Reading side-chain swaps in an antibody against an ArsR-family regulator

The surface covered by this binder combines helices, strands and adjoining loops of an ArsR-family transcriptional regulator from Pseudonocardiaceae. The binder is an antibody Fv. Every structure and outcome here is a prediction, with no measured affinity behind it.

The target, possibly one domain of the full protein: MATSGRTDVAPVRAVRTLESDEHAAQLFKALADPVRIRLVRLVRTAANGEECFCGLSTEFDMPQPSLSHHLSVLVKAGVLSRERRGTWSWYRVCPEAWQALSAILEPGGLLVRRPATEPDSCR

The starting design: VH: EVQLVESGGGLVQPGGSLRLSCAASGFTDNVFIMNWVRQAPGKGLEWVSYIDSDYGDTYYADSVKGRFTISRDNAKNSLYLQMNSLRAEDTAVYYCARLYFSKERREIAELIMYWGQGTLVTVSS VL: DIVMTQSPLSLPVTPGEPASISCRSSQSLLFSRGYNLLDWYLQKPGQSPQLLIYLASKRASGVPDRFSGSGSGTDFTLKISRVEAEDVGVYYCMQSVDFITFGQGTRLEIK

Predicted complex (target, then binder):
Amino acid sequence: MATSGRTDVAPVRAVRTLESDEHAAQLFKALADPVRIRLVRLVRTAANGEECFCGLSTEFDMPQPSLSHHLSVLVKAGVLSRERRGTWSWYRVCPEAWQALSAILEPGGLLVRRPATEPDSCR
Amino acid sequence: EVQLVESGGGLVQPGGSLRLSCAASGFTDNVFIMNWVRQAPGKGLEWVSYIDSDYGDTYYADSVKGRFTISRDNAKNSLYLQMNSLRAEDTAVYYCARLYFSKERREIAELIMYWGQGTLVTVSS
Amino acid sequence: DIVMTQSPLSLPVTPGEPASISCRSSQSLLFSRGYNLLDWYLQKPGQSPQLLIYLASKRASGVPDRFSGSGSGTDFTLKISRVEAEDVGVYYCMQSVDFITFGQGTRLEIK
């Protein structure tokens, strides 16, 4: 298998992890709200990396439909996953979304790295 | 004041159908899951079905799957149970029960199940 | 399904004496944030069930402090320090972790 005569190079990490600029924009739009940032933090730091709606609802002073809407935005964007387990929906952070965001933001990613050129290109 | 009022119970022959209703009032944005629970005469409580108010997901006890359908009308704040192919063992008082979150910032929210008064369904020839 | 098993199923008690009801679940009820999703309900004769204890140990509003709940994981206990005539009825434990299931009920009677 190793010798299929490869010029196959893994796609550039930023391009490979994002199908389009639209997908990247959707991820950022989903996270562009203080409530949704806090939701992601709460889920990520919860025991076993997951939290039920019942636990999340204790952290916010807002109507249940409003909190459910915020969670839906995160799920539709692929930032969180939702799984119904009997009575309760459980939420986890999607690693794929986090990998995609990291690829955009880290050095050498979509937004950060440029070829070295003029002395003042980024200062 | 919080109220749940069931209606639609009655006498029906085996194989027949009934539709139960539950009208909710006094609840605001704190309701998440609506349930039907039944109690056969002289017996314990048996959960029947529930519906998720936001996603519309429905779940049924094995004893009623394929015969009962739970539904909700959010505009009327009402819950329904369509019961088809009724059997003698479906004879029970049917309660509408609503899960409610009470939030306290220093304590975890508690789950409180509010119950209606029940409506009697008798399946007998 | 999580099976809930209560004991005893029948509990005759002399007024003024303590009572204890056990509830065991087939799976752990320990849930988010270390709380147990185990509730206790009392169904008095001719009435709908009413909440006594939620989250294993917290008394619902208006419930006398002679009622207490304890336990964690799979083993839970409801205690009444001094049974009164108004405490007659059927006591149910309920789990809400995986759908909803009730224990069989414990009928408390004054003897």

Numbering is sequential along each chain. H: and L: mark the binder's heavy and light chains, and residues without a prefix belong to the target. Each variant is built on and compared with the parent, the best design so far. The starting design has no reliable pose, so its contacts are unknown.

What happens with H:D29E + L:L37W, which lengthens an acid in CDR-H1 and enlarges a leucine in CDR-L1?

Result: The variant underperforms in silico and is dropped. Its placement is uncertain too, so contacts offer no explanation.

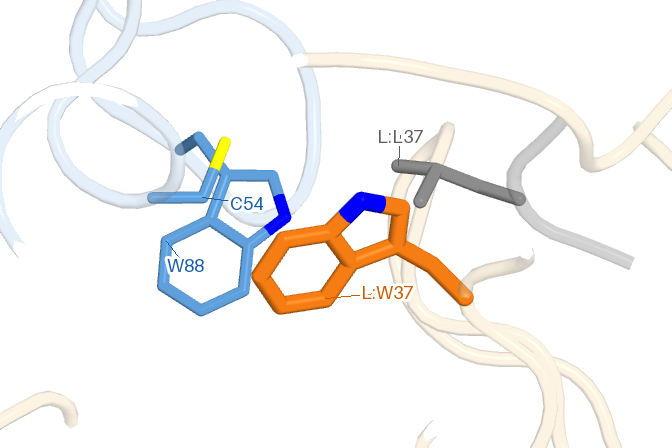
L:L37W is shown with target Cys54 and Trp88, with the old side chain gray, the new one orange and target residues blue, as in all close-ups. In every panel, a dashed line is a polar contact in that particular model; the discussion ignores those that don't recur across predictions.

How does L:S32A, which removes a hydroxyl from CDR-L1, compare?

Result: The calculation rates it about even, and the parent stays. With neither design reliably docked, this says little about the hydroxyl.

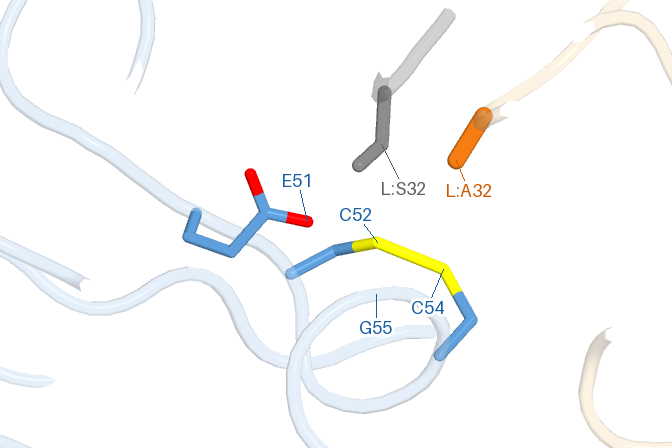
L:S32A appears with target Glu51, Cys52, Cys54 and Gly55.

What follows from H:D57G + H:L99T, which removes a CDR-H2 acid and makes a CDR-H3 leucine smaller and more polar?

Result: The pair is disfavored by the calculation. No dependable pose emerges, and neither swap can be singled out.

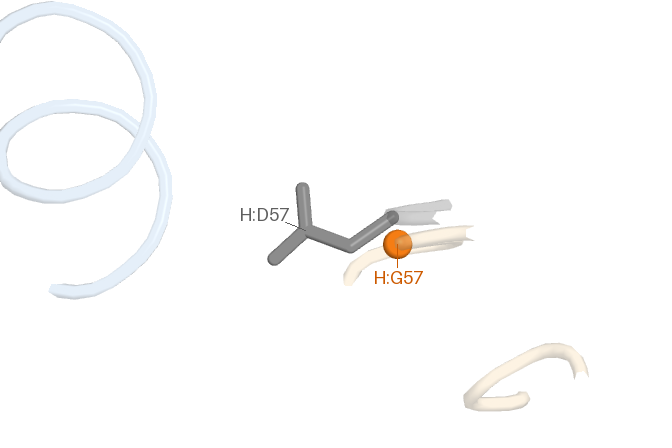
H:D57G is shown with the old binder laid onto the new pose and no target residue near enough to draw.

What does H:I33Y do by placing an aromatic ring in CDR-H1?

Result: Little changes in silico. The binder's position remains unresolved, and the isoleucine stays.

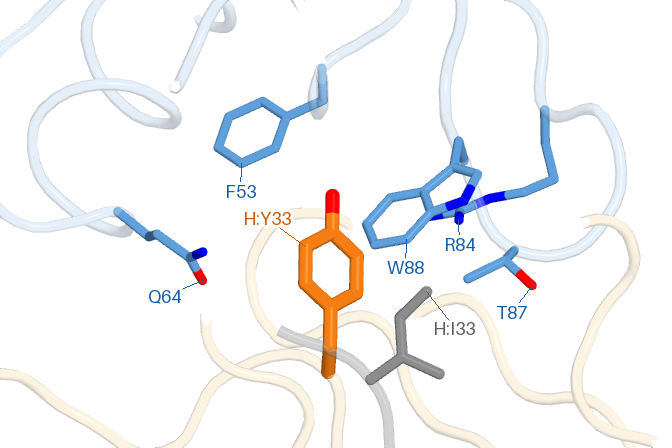
H:I33Y appears with target Phe53, Gln64, Arg84, Thr87 and Trp88.

How does H:Y55D + L:F99I fare, trading a CDR-H2 ring for an acid and a CDR-L3 ring for a branched chain?

Result: It roughly ties with the parent, still without a trustworthy pose, and is set aside.

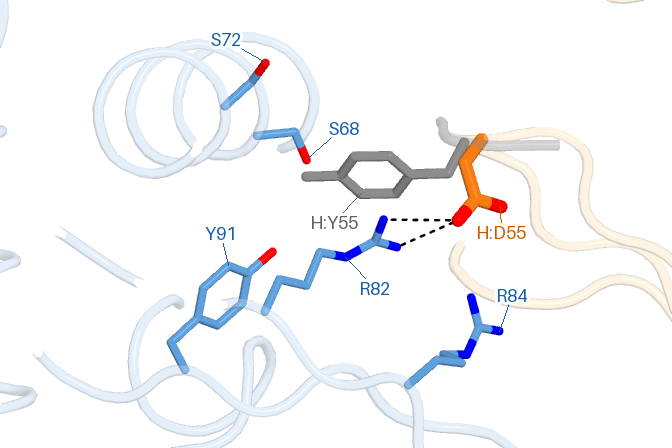
H:Y55D appears with target Ser68, Ser72, Arg82, Arg84 and Tyr91.

What comes of neutralizing two CDR-H2 acids with H:D52Q + H:D54S?

Result: The calculation has no clear preference. Docking stays uncertain, and both aspartates remain.

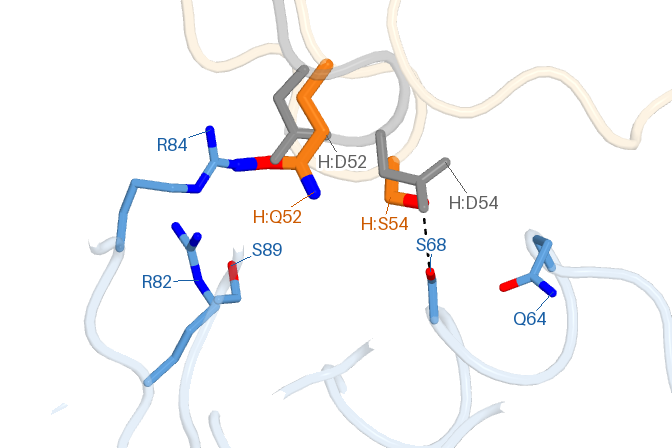
H:D52Q + H:D54S appears with target Gln64, Ser68, Arg82, Arg84 and Ser89.

What is the effect of H:Y55W, which enlarges an aromatic side chain in CDR-H2?

Result: This variant outperforms in silico and becomes the parent. The binder now has a credible pose, with H:Trp55 lying against Ser72, Val75 and Arg82. The broad indole probably covers the valine and the arginine's aliphatic stem better than tyrosine can, helping to fix the binder in place.

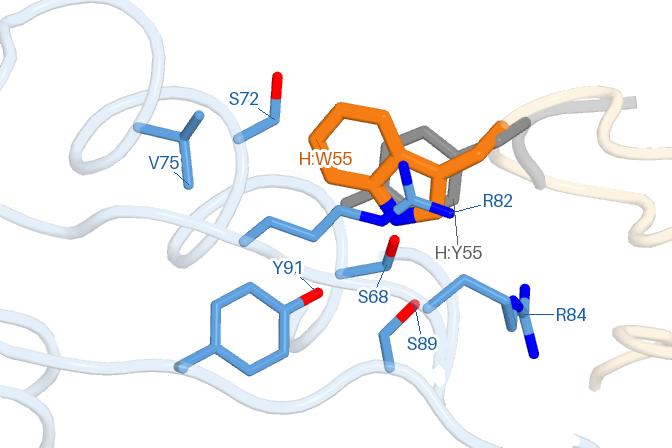
H:Y55W appears with target Ser72, Val75, Arg82 and Tyr91.

In CDR-H3, H:Phe101 touches Phe53, Gln64 and Trp88, while in CDR-L1, L:Phe31 touches Cys52, Trp88 and Trp90. What happens with H:F101L + L:F31L?

Result: The calculation disfavors it, and the pose becomes unreliable. Leucine may fill the space beside Phe53 and Trp88 less well than the heavy-chain ring, though the two swaps are not separated.

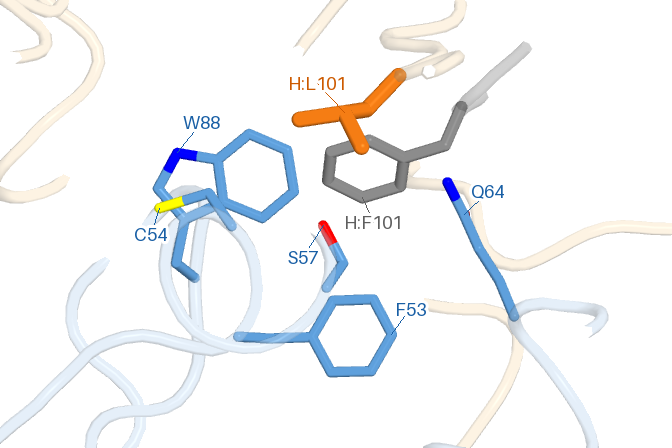
H:F101L appears with target Phe53, Gln64 and Trp88.

H:Asp52 forms a salt bridge with Arg84, and H:Asp54 hydrogen-bonds to Ser68. How does H:D52Y + H:D54Q compare?

Result: It underperforms in silico and no longer docks convincingly. Lost charge pairing or added bulk may be responsible. Neutralizing these acids made little difference earlier, but that parent had no settled pose to lose.

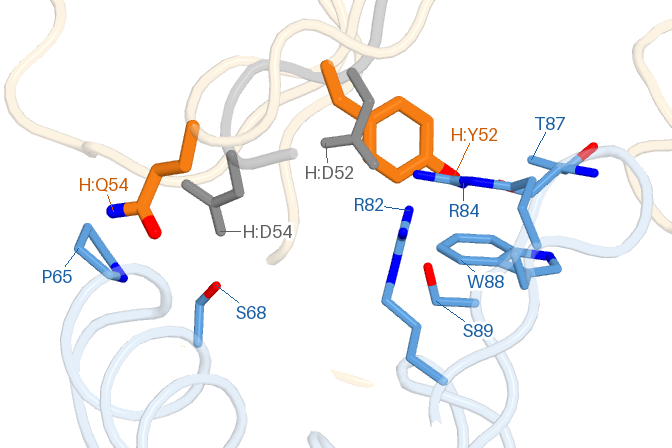
H:D52Y + H:D54Q is shown with target Ser68, Arg82 and Arg84, with the variant laid onto the earlier design's pose.

H:Asp29 grazes Gln64, and H:Asp57 makes salt bridges with Arg82 and Arg84. What does H:D29P + H:D57S do?

Result: The variant is strongly disfavored by the calculation, and its placement is uncertain. Serine cannot balance the arginines' charge, a plausible cause, but proline may also distort CDR-H1.

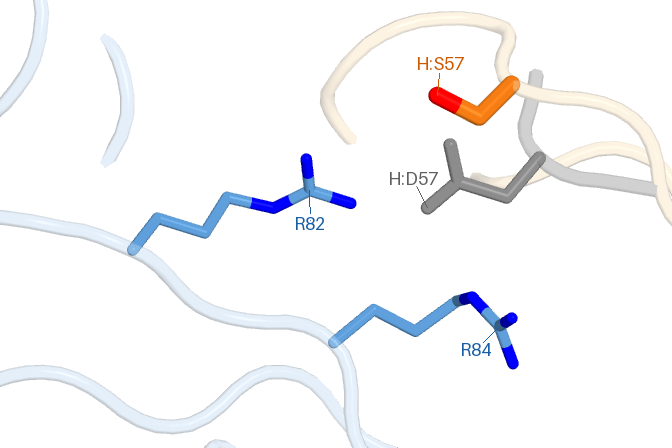
H:D57S appears with target Arg82 and Arg84.

H:Ala109 in CDR-H3 brushes Ser57 and Thr58. L:Arg33 in CDR-L1 pairs with Glu51 and Glu59, rests on Gly55 and hydrogen-bonds to Thr58. What follows from H:A109I + L:R33K?

Result: The calculation favors the pair, and both swaps carry forward. L:Lys33 keeps the Gly55 contact and the Glu59 salt bridge, while H:Ile109 has no lasting target contact. Elsewhere, H:Val31 meets Phe53 and hydrogen-bonds through its backbone to Gln64, and H:Tyr50 reaches Gly86. The benefit may come from this indirect adjustment, and it belongs to the pair.

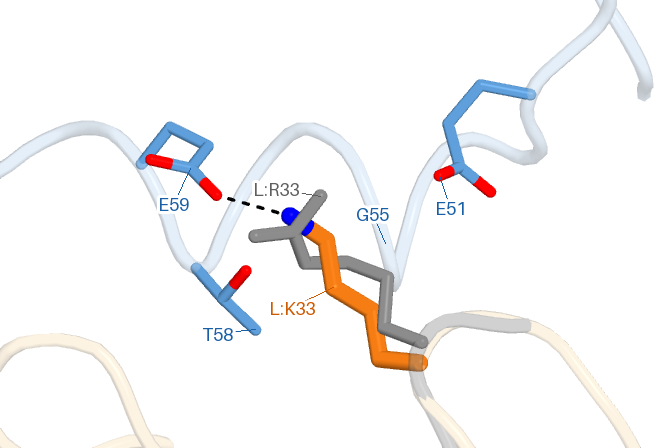
L:R33K appears with target Glu51, Gly55, Thr58 and Glu59.

H:Arg105 in CDR-H3 makes only glancing contact with Thr58. How does H:R105S fare?

Result: It underperforms in silico. The serine has no stable target contact, H:Arg106 gains contact with Glu59, and L:Phe99 leaves Gly86. These changes explain little, although positive charge may help near this acidic stretch.

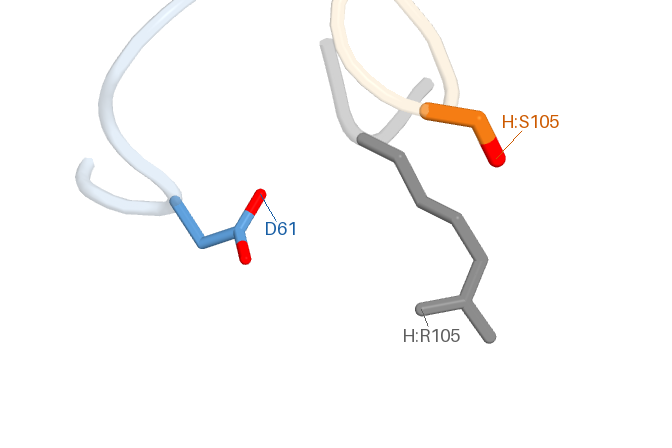
H:R105S appears with target Asp61.

H:Ile33 sits against Thr87, and L:Phe31 against Cys52, Cys54, Trp88 and Trp90. What happens when H:I33V + L:F31L shrinks both?

Result: This combination is disfavored by the calculation. The valine only skims Arg84 and Thr87, and the leucine retains just Cys54 and Trp90. H:Val31 loses its Phe53 contact and its bond to Gln64, and H:Trp55 loses a hydrogen bond to Tyr91. Together, the smaller side chains seem to loosen the fit.

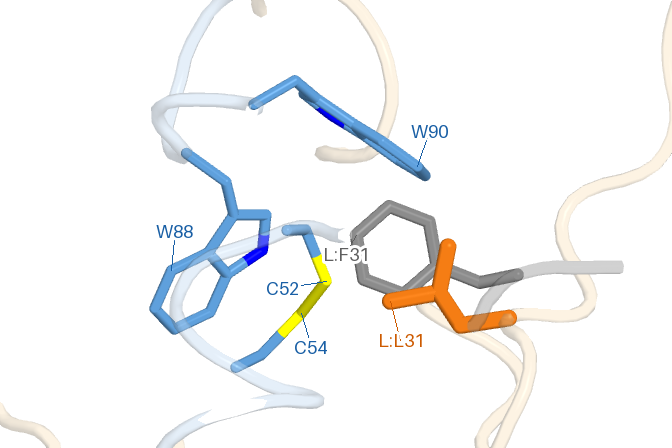
L:F31L appears with target Cys52, Cys54, Trp88 and Trp90.

L:Phe31 has those same partners, and nearby L:Leu37 leans on Trp88. How does L:F31L + L:L37D compare?

Result: It outperforms in silico by a wide margin and becomes the parent. The pose shifts, L:Leu31 touches only Cys54, and L:Asp37 hydrogen-bonds to Trp88. H:Phe32 settles against Phe53 and Trp88, and H:Ile33 against Arg84, while H:Val31 leaves Phe53 and Gln64.

The aspartate plausibly anchors the indole NH while the leucine allows the binder to reseat. Since L:F31L also occurs in two disfavored variants, its effect may depend on its partner swap. Neither swap is tested alone.

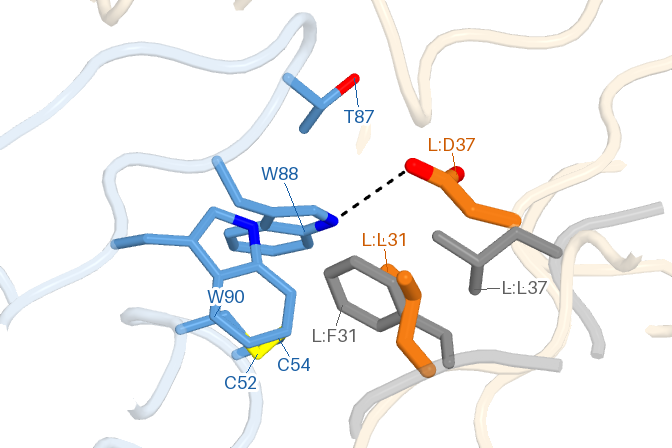
L:F31L + L:L37D appears with target Cys52, Cys54, Thr87, Trp88 and Trp90.

H:Lys103 in CDR-H3 lies along Ser57 and hydrogen-bonds to the backbone of Ser57, Phe60 and Met62. What does H:K103M do?

Result: The calculation disfavors the swap. Methionine still touches Ser57 but makes none of those bonds. H:Arg105 also loses a salt bridge with Asp61, H:Phe32 leaves Trp88, and H:Leu111 leaves Thr87. The lysine's ammonium group probably pins the loop to backbone carbonyls, which an uncharged chain of similar length cannot do.

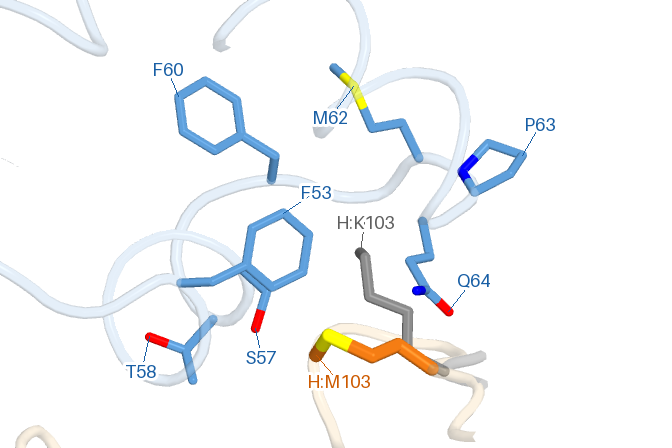
H:K103M appears with target Ser57, Phe60 and Met62.

H:Tyr59 in CDR-H2 rests on Arg84. H:Arg106 in CDR-H3 runs along Thr58 through Asp61 and forms a salt bridge with Asp61, but also approaches the like-charged Arg38. What comes of H:Y59L + H:R106M?

Result: The variant underperforms badly in silico, and confidence in the pose is lost. Removing the salt bridge, the ring beside Arg84, or both may outweigh any relief from repulsion.

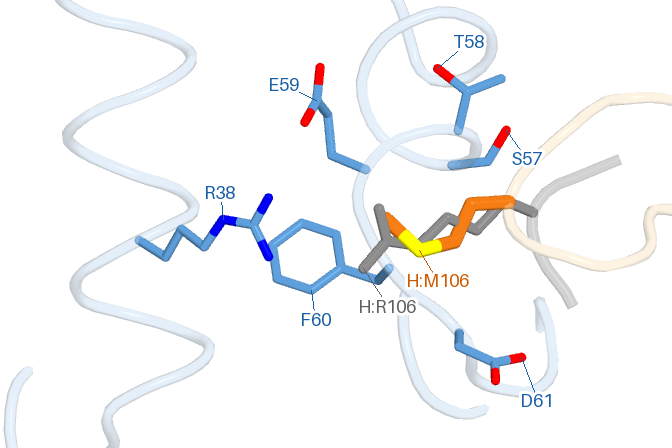
H:R106M appears with target Arg38, Thr58, Glu59, Phe60 and Asp61.

H:Arg106 keeps those contacts in the parent, and L:Ser32 hydrogen-bonds to Glu51. How does H:R106L + L:S32E fare?

Result: The calculation heavily disfavors it. The leucine still touches Thr58, Glu59 and Phe60 but loses Asp61, and the glutamate brings negative charge up against Glu51. H:Phe32 also leaves Trp88, and L:Tyr35 leaves Cys54. A lost attraction and a new repulsion probably outweigh the contacts gained elsewhere, including a backbone hydrogen bond from H:Phe101 to Gln64.

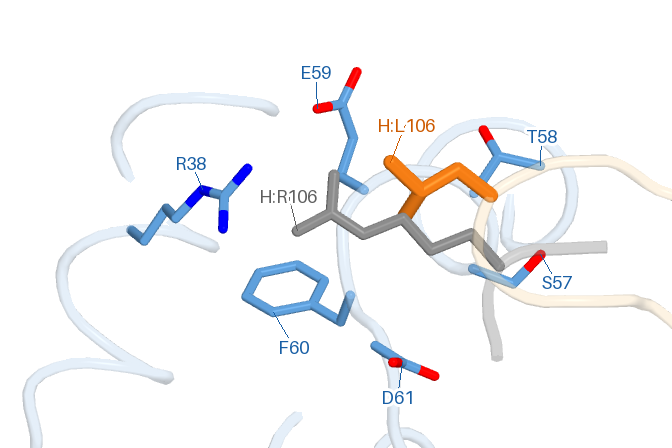
H:R106L appears with target Arg38, Thr58, Glu59, Phe60 and Asp61.

The best design overall carries H:Y55W + H:A109I + L:F31L + L:R33K + L:L37D. It far outperforms the start in silico and has a confidently predicted interface.

Its sequence: VH: EVQLVESGGGLVQPGGSLRLSCAASGFTDNVFIMNWVRQAPGKGLEWVSYIDSDWGDTYYADSVKGRFTISRDNAKNSLYLQMNSLRAEDTAVYYCARLYFSKERREIIELIMYWGQGTLVTVSS VL: DIVMTQSPLSLPVTPGEPASISCRSSQSLLLSKGYNDLDWYLQKPGQSPQLLIYLASKRASGVPDRFSGSGSGTDFTLKISRVEAEDVGVYYCMQSVDFITFGQGTRLEIK

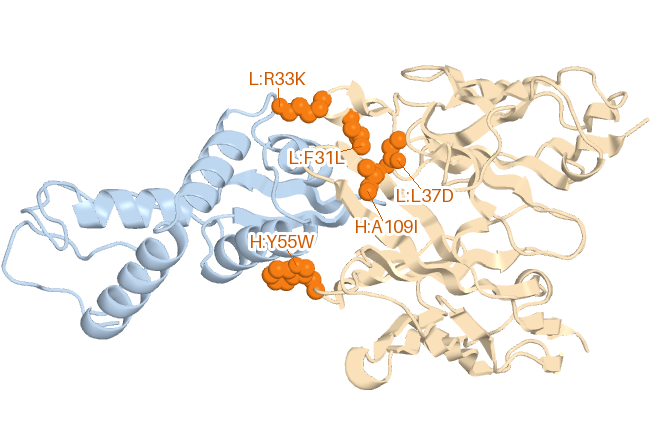
The final complex is shown with the target pale blue, the binder pale orange and the side chains that differ from the start as orange spheres.

Against this target, the predictions favor a large aromatic at H:55, covering Ser72, Val75, Lys76 and Arg82. Around Phe53 and Trp88, the best model places phenylalanines at H:32 and H:101, with aliphatic H:Ile108 and H:Leu111 also meeting Trp88. It pairs a hydrogen-bond acceptor at L:37 with leucine at L:31, a combination supported only as a unit.

The predictions also favor matching the target's charges. Aspartates at H:52 and H:57 face the basic patch of Arg82 and Arg84, with H:Tyr59 alongside. Arginines at H:105 and H:106 meet Asp61, and L:Lys33 meets Glu59. Lysine at H:103 supplies a charged donor for the target's backbone, and a neutral donor at L:32 suits Glu51.

The calculations argue against removing the charge at H:103 or H:105, each tested alone. Paired swaps suggest, less firmly, avoiding an acid beside Glu51, a smaller side chain at H:33 or H:101, and the loss of the CDR-H2 acids or H:Arg106.